# Recognition of a death-on-curing family toxin by a minibinder

The target was a Companilactobacillus toxin of the death-on-curing family, part of a type II toxin-antitoxin system.

Target sequence: MTKNIKYLSAKEIAIINLGIVGDRHRIKFPNKLEIVETIPKSDFFGKEMYDTIAKKAGILFIKLINLHCFDDGNKRTALISLDMFLDRNGFIINLSESELAEFAIRIAKTDERNLSYDEIYRYIEKNIIYKTFS

Its binding site was largely helical, with a nonpolar patch bordered by acidic side chains and exposed backbone.

Starting binder, 68 residues: MDFKFDLLSALFKALITAEEVKKIQEKAYKLYLEFLDKNGKNSEAVRKKARRIFMKSFIKDILKLINR

Modelled complex:
Amino acid sequence: MTKNIKYLSAKEIAIINLGIVGDRHRIKFPNKLEIVETIPKSDFFGKEMYDTIAKKAGILFIKLINLHCFDDGNKRTALISLDMFLDRNGFIINLSESELAEFAIRIAKTDERNLSYDEIYRYIEKNIIYKTFS
Amino acid sequence: MDFKFDLLSALFKALITAEEVKKIQEKAYKLYLEFLDKNGKNSEAVRKKARRIFMKSFIKDILKLINR
Repeated sequence: MTKNIKYLSAKEIAIINLGIVGDRHRIKFPNKLEIVETIPKSDFFGKEMYDTIAKKAGILFIKLINLHCFDDGNKRTALISLDMFLDRNGFIINLSESELAEFAIRIAKTDERNLSYDEIYRYIEKNIIYKTFS
Repeated sequence: MDFKFDLLSALFKALITAEEVKKIQEKAYKLYLEFLDKNGKNSEAVRKKARRIFMKSFIKDILKLINR
């Protein structure tokens, strides 16, 4: 059971988009942005639907790409949000900038009905490393 | 029952100007550049961390303005 997870709020995600696109910042679908905030925390009868960091990070990333919460910068916002979510929870994603961009593009170009969510979660899981320094 | 959150509306209600947002962006960018200068911009890991430093500073200061 995952505990003490530090989630991104809708406010934080909106501010990330503002920082990326500046004057082009606009929340196109506020209700969808609220879904993005809550979906990584989702449970069904007391059981978490996304019960690992990789699954939480994955569903956050997929939904930021596909729900189009903003007028502009949805893929870049998803990439930065993924990095910041992992970082605040003690992880670094060990993928190059081009690998990350390609990952976002693959998700964006795949009909959501055809996405393999489990493959996306496994891809994140195998490519994150835990930050440990003391 | 309309909107739970609208960033532009929150900024306007807090009387936050475009100039104040720009100053926060410039502060965050200065931290970004200082980190690159100190640690070497040729490393992808360093560039990723620099962007994270930028965003942490930017989010913190924007939230402070919204909550004043």

The binder's second helix lay across the patch, formed by target I15, I16, L18, G19, I80 and M84, and reached the acidic border at D83, D87 and E97. Its first strand and adjoining loop met a flank that included target K11, P30 and E34. All structures and binding outcomes described here were computed, and none was measured. Each trial modified the baseline, the best design up to that point.

## The nonpolar patch and its edge

Trial 1 changed the binder from Q to E at position 25 and F to P at position 58. Q25 had grazed target G19, while F58 had rested against I15, L18 and G19. Predicted binding with this pair worsened sharply, and the baseline stood. The variant could not be placed reliably on the target. Proline removes the aromatic surface and tends to break helices, which made it the likelier cause, although neither replacement was tried alone.

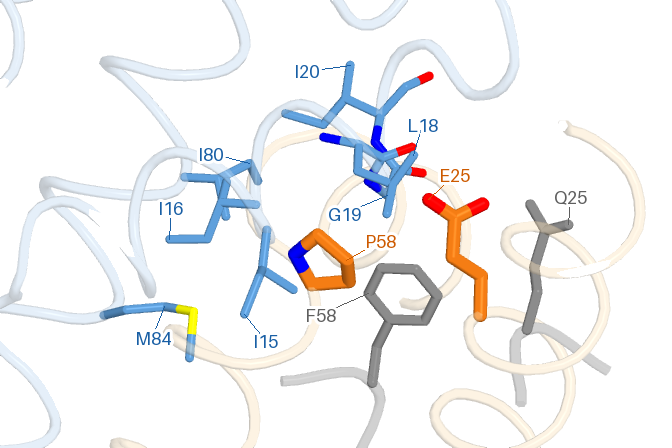
F to P at position 58 and Q to E at position 25, overlaid on the earlier pose, with old side chains gray, new ones orange, and target residues, including I15, L18 and G19, blue. Dashes in these pictures mark polar contacts in a single prediction; a bond that most other predictions lack is treated as absent in the text.

Trial 2 made one replacement, L to G at position 11, in the binder's second strand, where the leucine had only brushed target L18. The glycine variant was predicted to bind better and became the baseline. G11 had no stable partner, but binder V21 now met target L18, while binder F5 left target K11 and binder L7 left target A14 and I15. A smaller, more flexible residue may have let the strands settle differently.

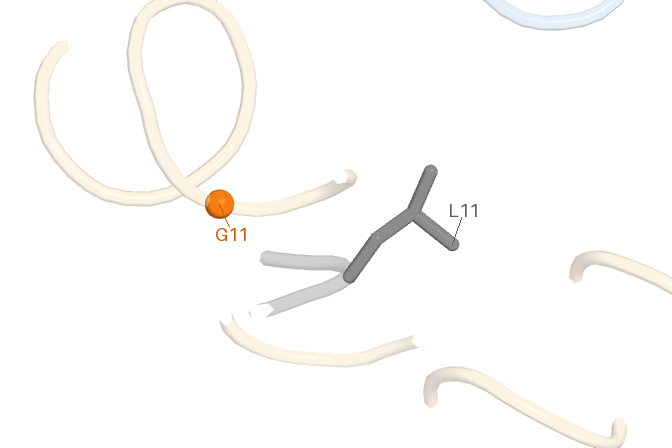
L to G at position 11, with the old binder superimposed on the new pose.

## The acidic border

Trial 3 combined R to F at position 52 with K to E at position 56. Binder R52 had formed salt bridges with target D83 and D87, and K56 with D87. In the model, these replacements appeared to leave the binder far worse at binding, and they were discarded. Both new side chains touched target M84, and F52 also lay against D87. Binder E56 paired with target R88 but sat near the like-charged D87. The new contacts apparently could not make up for the loss of positive charge facing the acids.

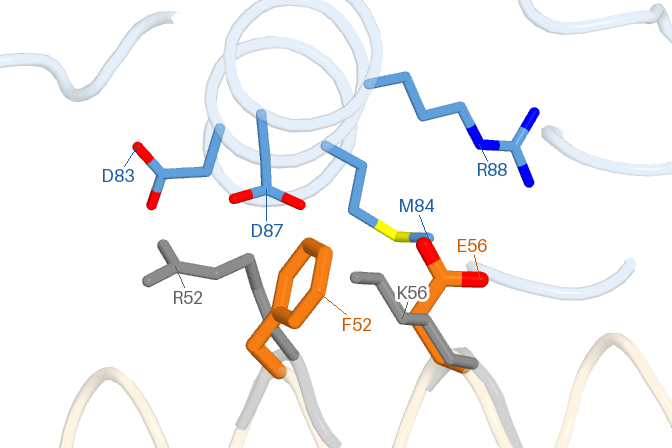
R to F at position 52 and K to E at position 56, beside target D83, M84, D87 and R88.

Trial 4 introduced K to I at position 4 and R to E at position 52. In the baseline, K4 had paired with target E37, and R52 with D83 and D87. Computed binding moved steeply downward, so the baseline stayed. No dependable bound arrangement emerged. A glutamate facing the aspartates would probably be repelled, though losing the K4 salt bridge may also have mattered.

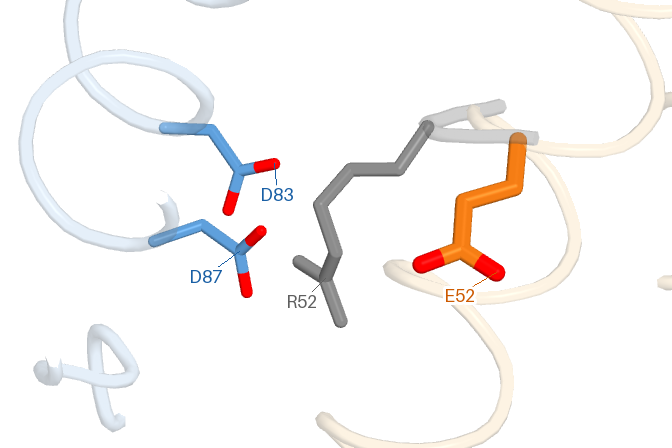
R to E at position 52, with target D83 and D87.

Trial 5 paired K to W at position 4 with E to S at position 44. K4 had bridged to target E37, while E44 had touched target S96 and E97, hydrogen bonding to the backbone of E97 despite their shared charge. The variant brought no clear predicted gain or loss and was not kept. W4 found no lasting partner, whereas S44 preserved the S96 contact and the hydrogen bond. This suggested that serine could stand in for glutamate and that the K4 bridge was dispensable, unless opposing effects cancelled.

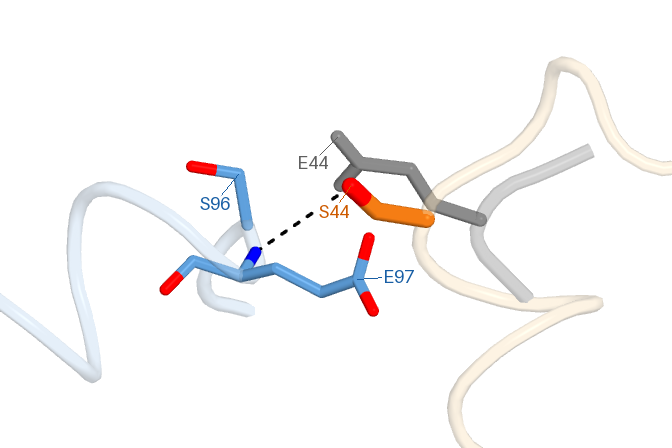
E to S at position 44, near target S96 and E97.

Trial 6 changed R to G at position 52 and L to A at position 63. R52 had engaged target D83 and D87, and L63 had covered target K11 and I15. Modelled binding with these replacements worsened greatly, and both were dropped. The binder's placement became uncertain. Lost salt bridges, reduced nonpolar contact and a helix loosened by glycine were all plausible causes. Every variant lacking R52 had fared badly, which implicated that arginine, although each carried a second replacement.

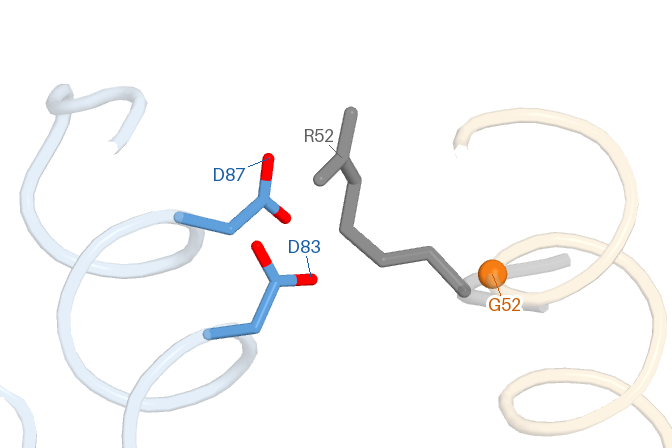
R to G at position 52, with target D83 and D87.

## The flank and the middle of the patch

Trial 7 tested L to M at position 8, a binder loop residue that had leaned on target K11 and I27. The methionine variant was predicted to bind about as well, and the baseline was retained. M8 held no steady contact, but binder F5, F12 and M55 gained contacts with target L18, K11 and G19, respectively. These may have offset what the leucine had supplied.

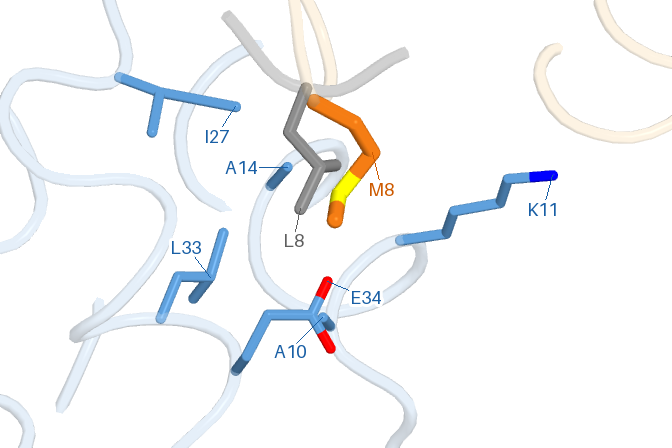
L to M at position 8, with target residues including K11, I27 and E34.

Trial 8 joined L to V at position 7 with I to Q at position 59. L7 had touched target K11, and I59 had nestled among target I15, I16 and M84. The model indicated a much poorer binder, and the pair was rejected. No trustworthy pose was available to inspect. Burying a polar amide among nonpolar side chains would probably be costly, but a contribution from the shorter valine could not be excluded.

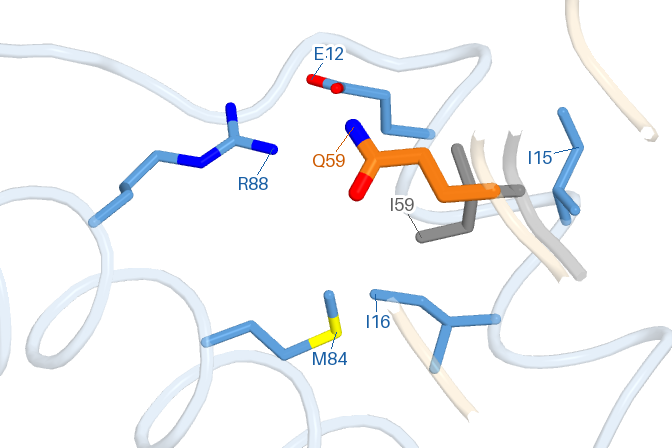
I to Q at position 59, overlaid on the earlier pose near target I15, I16 and M84.

## Exposed backbone and nearby charges

Trial 9 introduced Q to R at position 25 and K to R at position 48. Q25 had made glancing contact with target G19, and K48 had hydrogen bonded to the backbone of target L95. Predicted binding moved upward, and this variant became the baseline. R25 bonded to the backbone of target L18 and G19. R48 bonded to that of target I93 and L95, lay against D83 and formed a salt bridge with E97. Arginine's reach and multiple hydrogen bond donors suit exposed carbonyls and may explain the gain, which could not be assigned to either position alone.

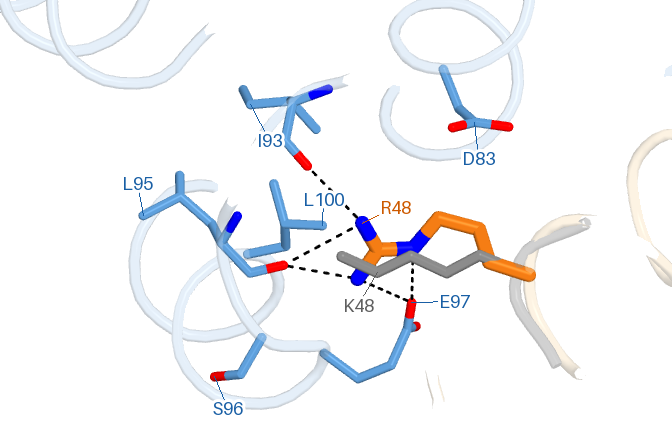
K to R at position 48, with target residues including D83, I93, L95 and E97.

Trial 10 combined E to K at position 44 with K to L at position 56. E44 had contacted target S96 and bonded to the E97 backbone, while K56 had paired with target D87. The variant was dropped, as it was predicted to bind worse. K44 made no persistent contact, L56 touched target M84 instead of D87, and binder R48 lost its bridge to target E97. The missing polar interactions probably accounted for the decline. Simply placing a lysine near an acid had not produced a salt bridge.

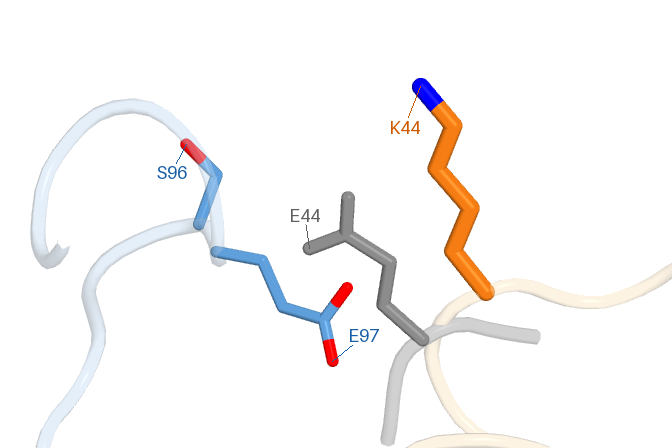
E to K at position 44, near target S96 and E97.

Trial 11 changed R to A at position 25 and R to V at position 51. R25 had bonded to the backbone of target L18 and G19, and R51 had touched target I80 and paired with E97. Predicted binding roughly held, and the baseline was unchanged. A25 lost contact, V51 still met I80, and binder R48 no longer bridged to E97. The pose shifted, bringing binder V21 against target L18 and binder M55 against target G19. That packing may have compensated, and neither replaced arginine seemed indispensable.

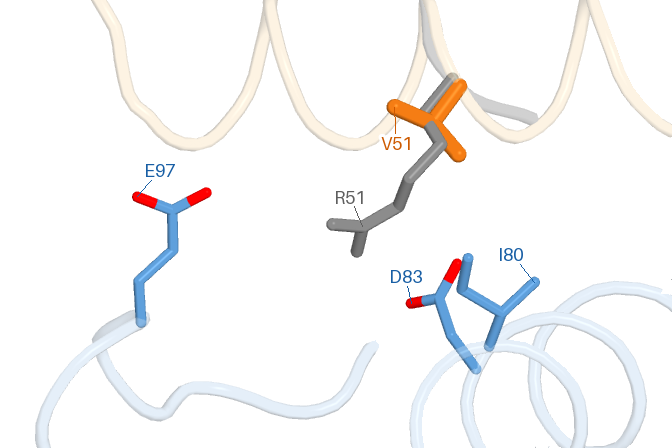
R to V at position 51, beside target I80, D83 and E97.

## The two ends of the interface

Trial 12 tested F to N at position 5, in the binder's first strand, where the ring had only skimmed target K11. The asparagine variant was computed to bind much like the baseline and was set aside. The pose shifted, and N5 had no stable partner. There had probably been little contact to lose.

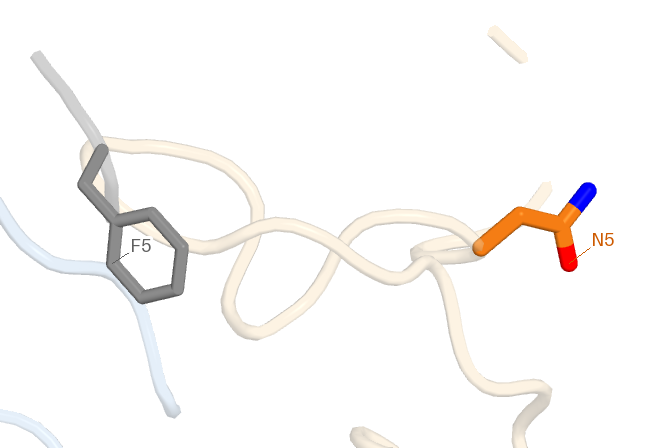
F to N at position 5, with the old binder superimposed on the new pose.

Trial 13 paired M to S at position 1 with R to L at position 48. M1 had made no regular contact, whereas R48 had engaged target D83, I93, L95 and E97. In the model, the binder appeared no better or worse, so the baseline remained. S1 stayed free, and L48 rested on target E97 without the arginine's polar bonds. In the shifted pose, binder R51 gained a salt bridge to target D83, which perhaps covered the loss.

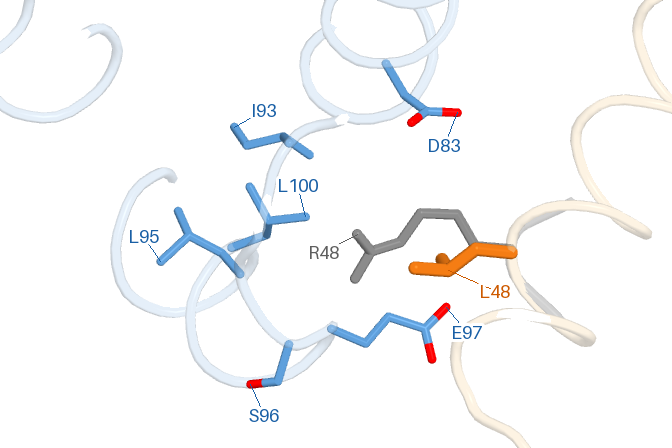
R to L at position 48, with target residues including D83, I93, L95 and E97.

Trial 14 changed A to K at position 10, a binder loop site with no steady target contact. Modelled binding moved neither clearly up nor down, and the alanine was kept. K10 also failed to engage the target, although binder I66 gained contact with target I15. The added charge presumably remained in solvent.

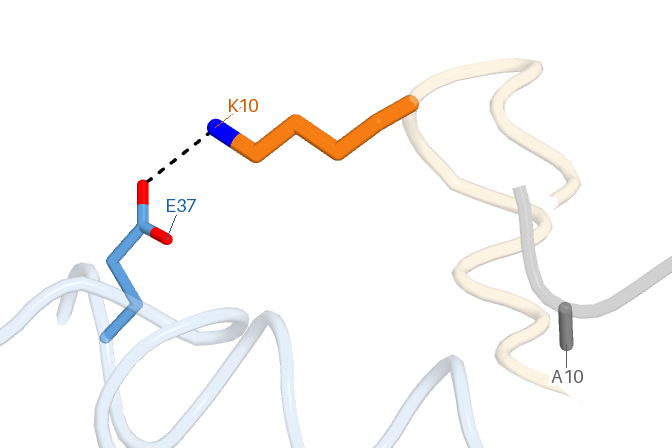
A to K at position 10, with target E37 and the old binder superimposed on the new pose.

Trial 15 combined D to N at position 2 with F to N at position 5. D2 had lacked a consistent partner, and F5 had lightly touched target K11. The variant offered no evident gain or loss in predicted binding and was not carried forward. N2 and N5 grazed target E34 and P30, respectively, and binder L8 met target K11. These contacts were probably too marginal to matter.

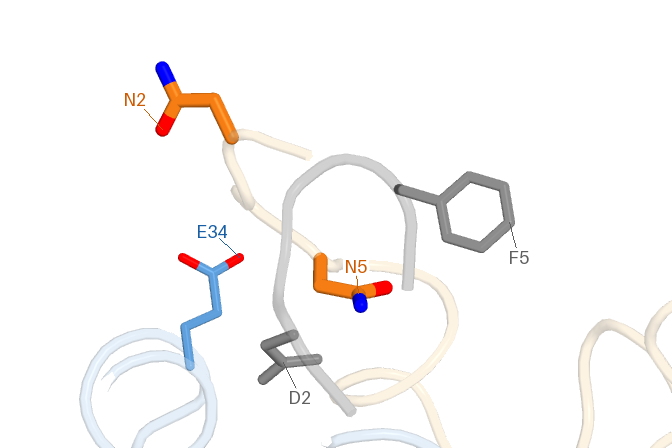
D to N at position 2 and F to N at position 5, with target E34 and the old binder superimposed on the new pose.

Trial 16 introduced L to P at position 8 and I to T at position 62. In this baseline L8 had no lasting contact, while I62 lay against target I15. Predicted binding with the pair improved, and it became the baseline. P8 settled against target P30, and T62 kept the I15 contact. Binder F3 gained target H25 and binder L7 gained target A10 and E34, while binder I59 lost target M84. Proline may have stiffened the loop in a shape that fitted the flank, though its effect was not separated from the threonine's.

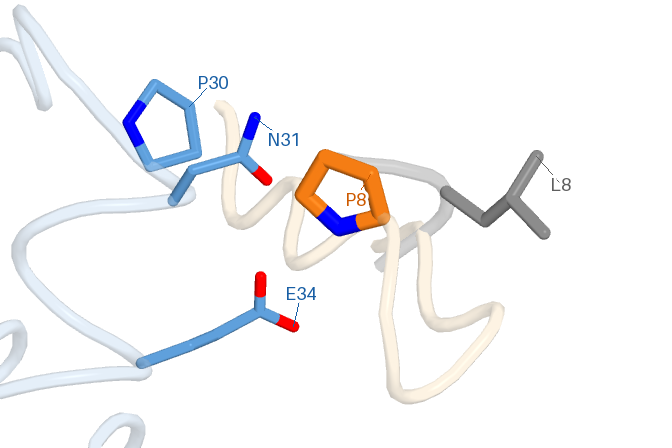
L to P at position 8, near target P30, N31 and E34, with the old binder superimposed on the new pose.

## The interface as a whole

The design from trial 16 was the best overall, with a confidently modelled interface and far better predicted binding than the start. It carried L to P at position 8, L to G at position 11, Q to R at position 25, K to R at position 48 and I to T at position 62.

Final sequence: MDFKFDLPSAGFKALITAEEVKKIREKAYKLYLEFLDKNGKNSEAVRRKARRIFMKSFIKDTLKLINR

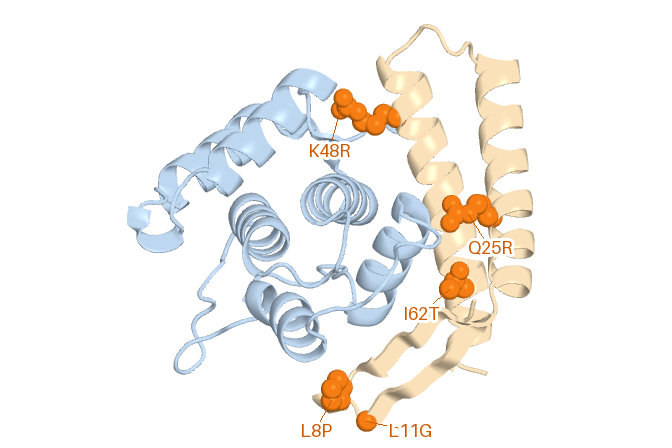
The final complex, with the target pale blue, the binder pale orange and side chains that differ from the start as orange spheres.

The predictions favored a helix that presented nonpolar side chains to the target's patch, here binder M55, F58, I59 and L63, with positive residues at 52 and 56 facing target D83 and D87. They favored glutamate or serine at binder position 44, where either could bond to the backbone of target E97. Arginines at 25 and 48 were favored as a pair, although each could be lost without clear cost in a shifted pose. Near the flank, glycine at 11 was preferred, as was proline at 8 when accompanied by threonine at 62 in the helix.

The predictions disfavored variants that removed the positive charge at binder position 52 or 56, or that carried lysine at 44, proline at 58, glutamine at 59 or alanine at 63. These cautions all came from paired replacements, so the blame on any single residue remained an inference. Together they pointed toward preserving the helix, its nonpolar face and its charge pairing, and seeking gains around the edges.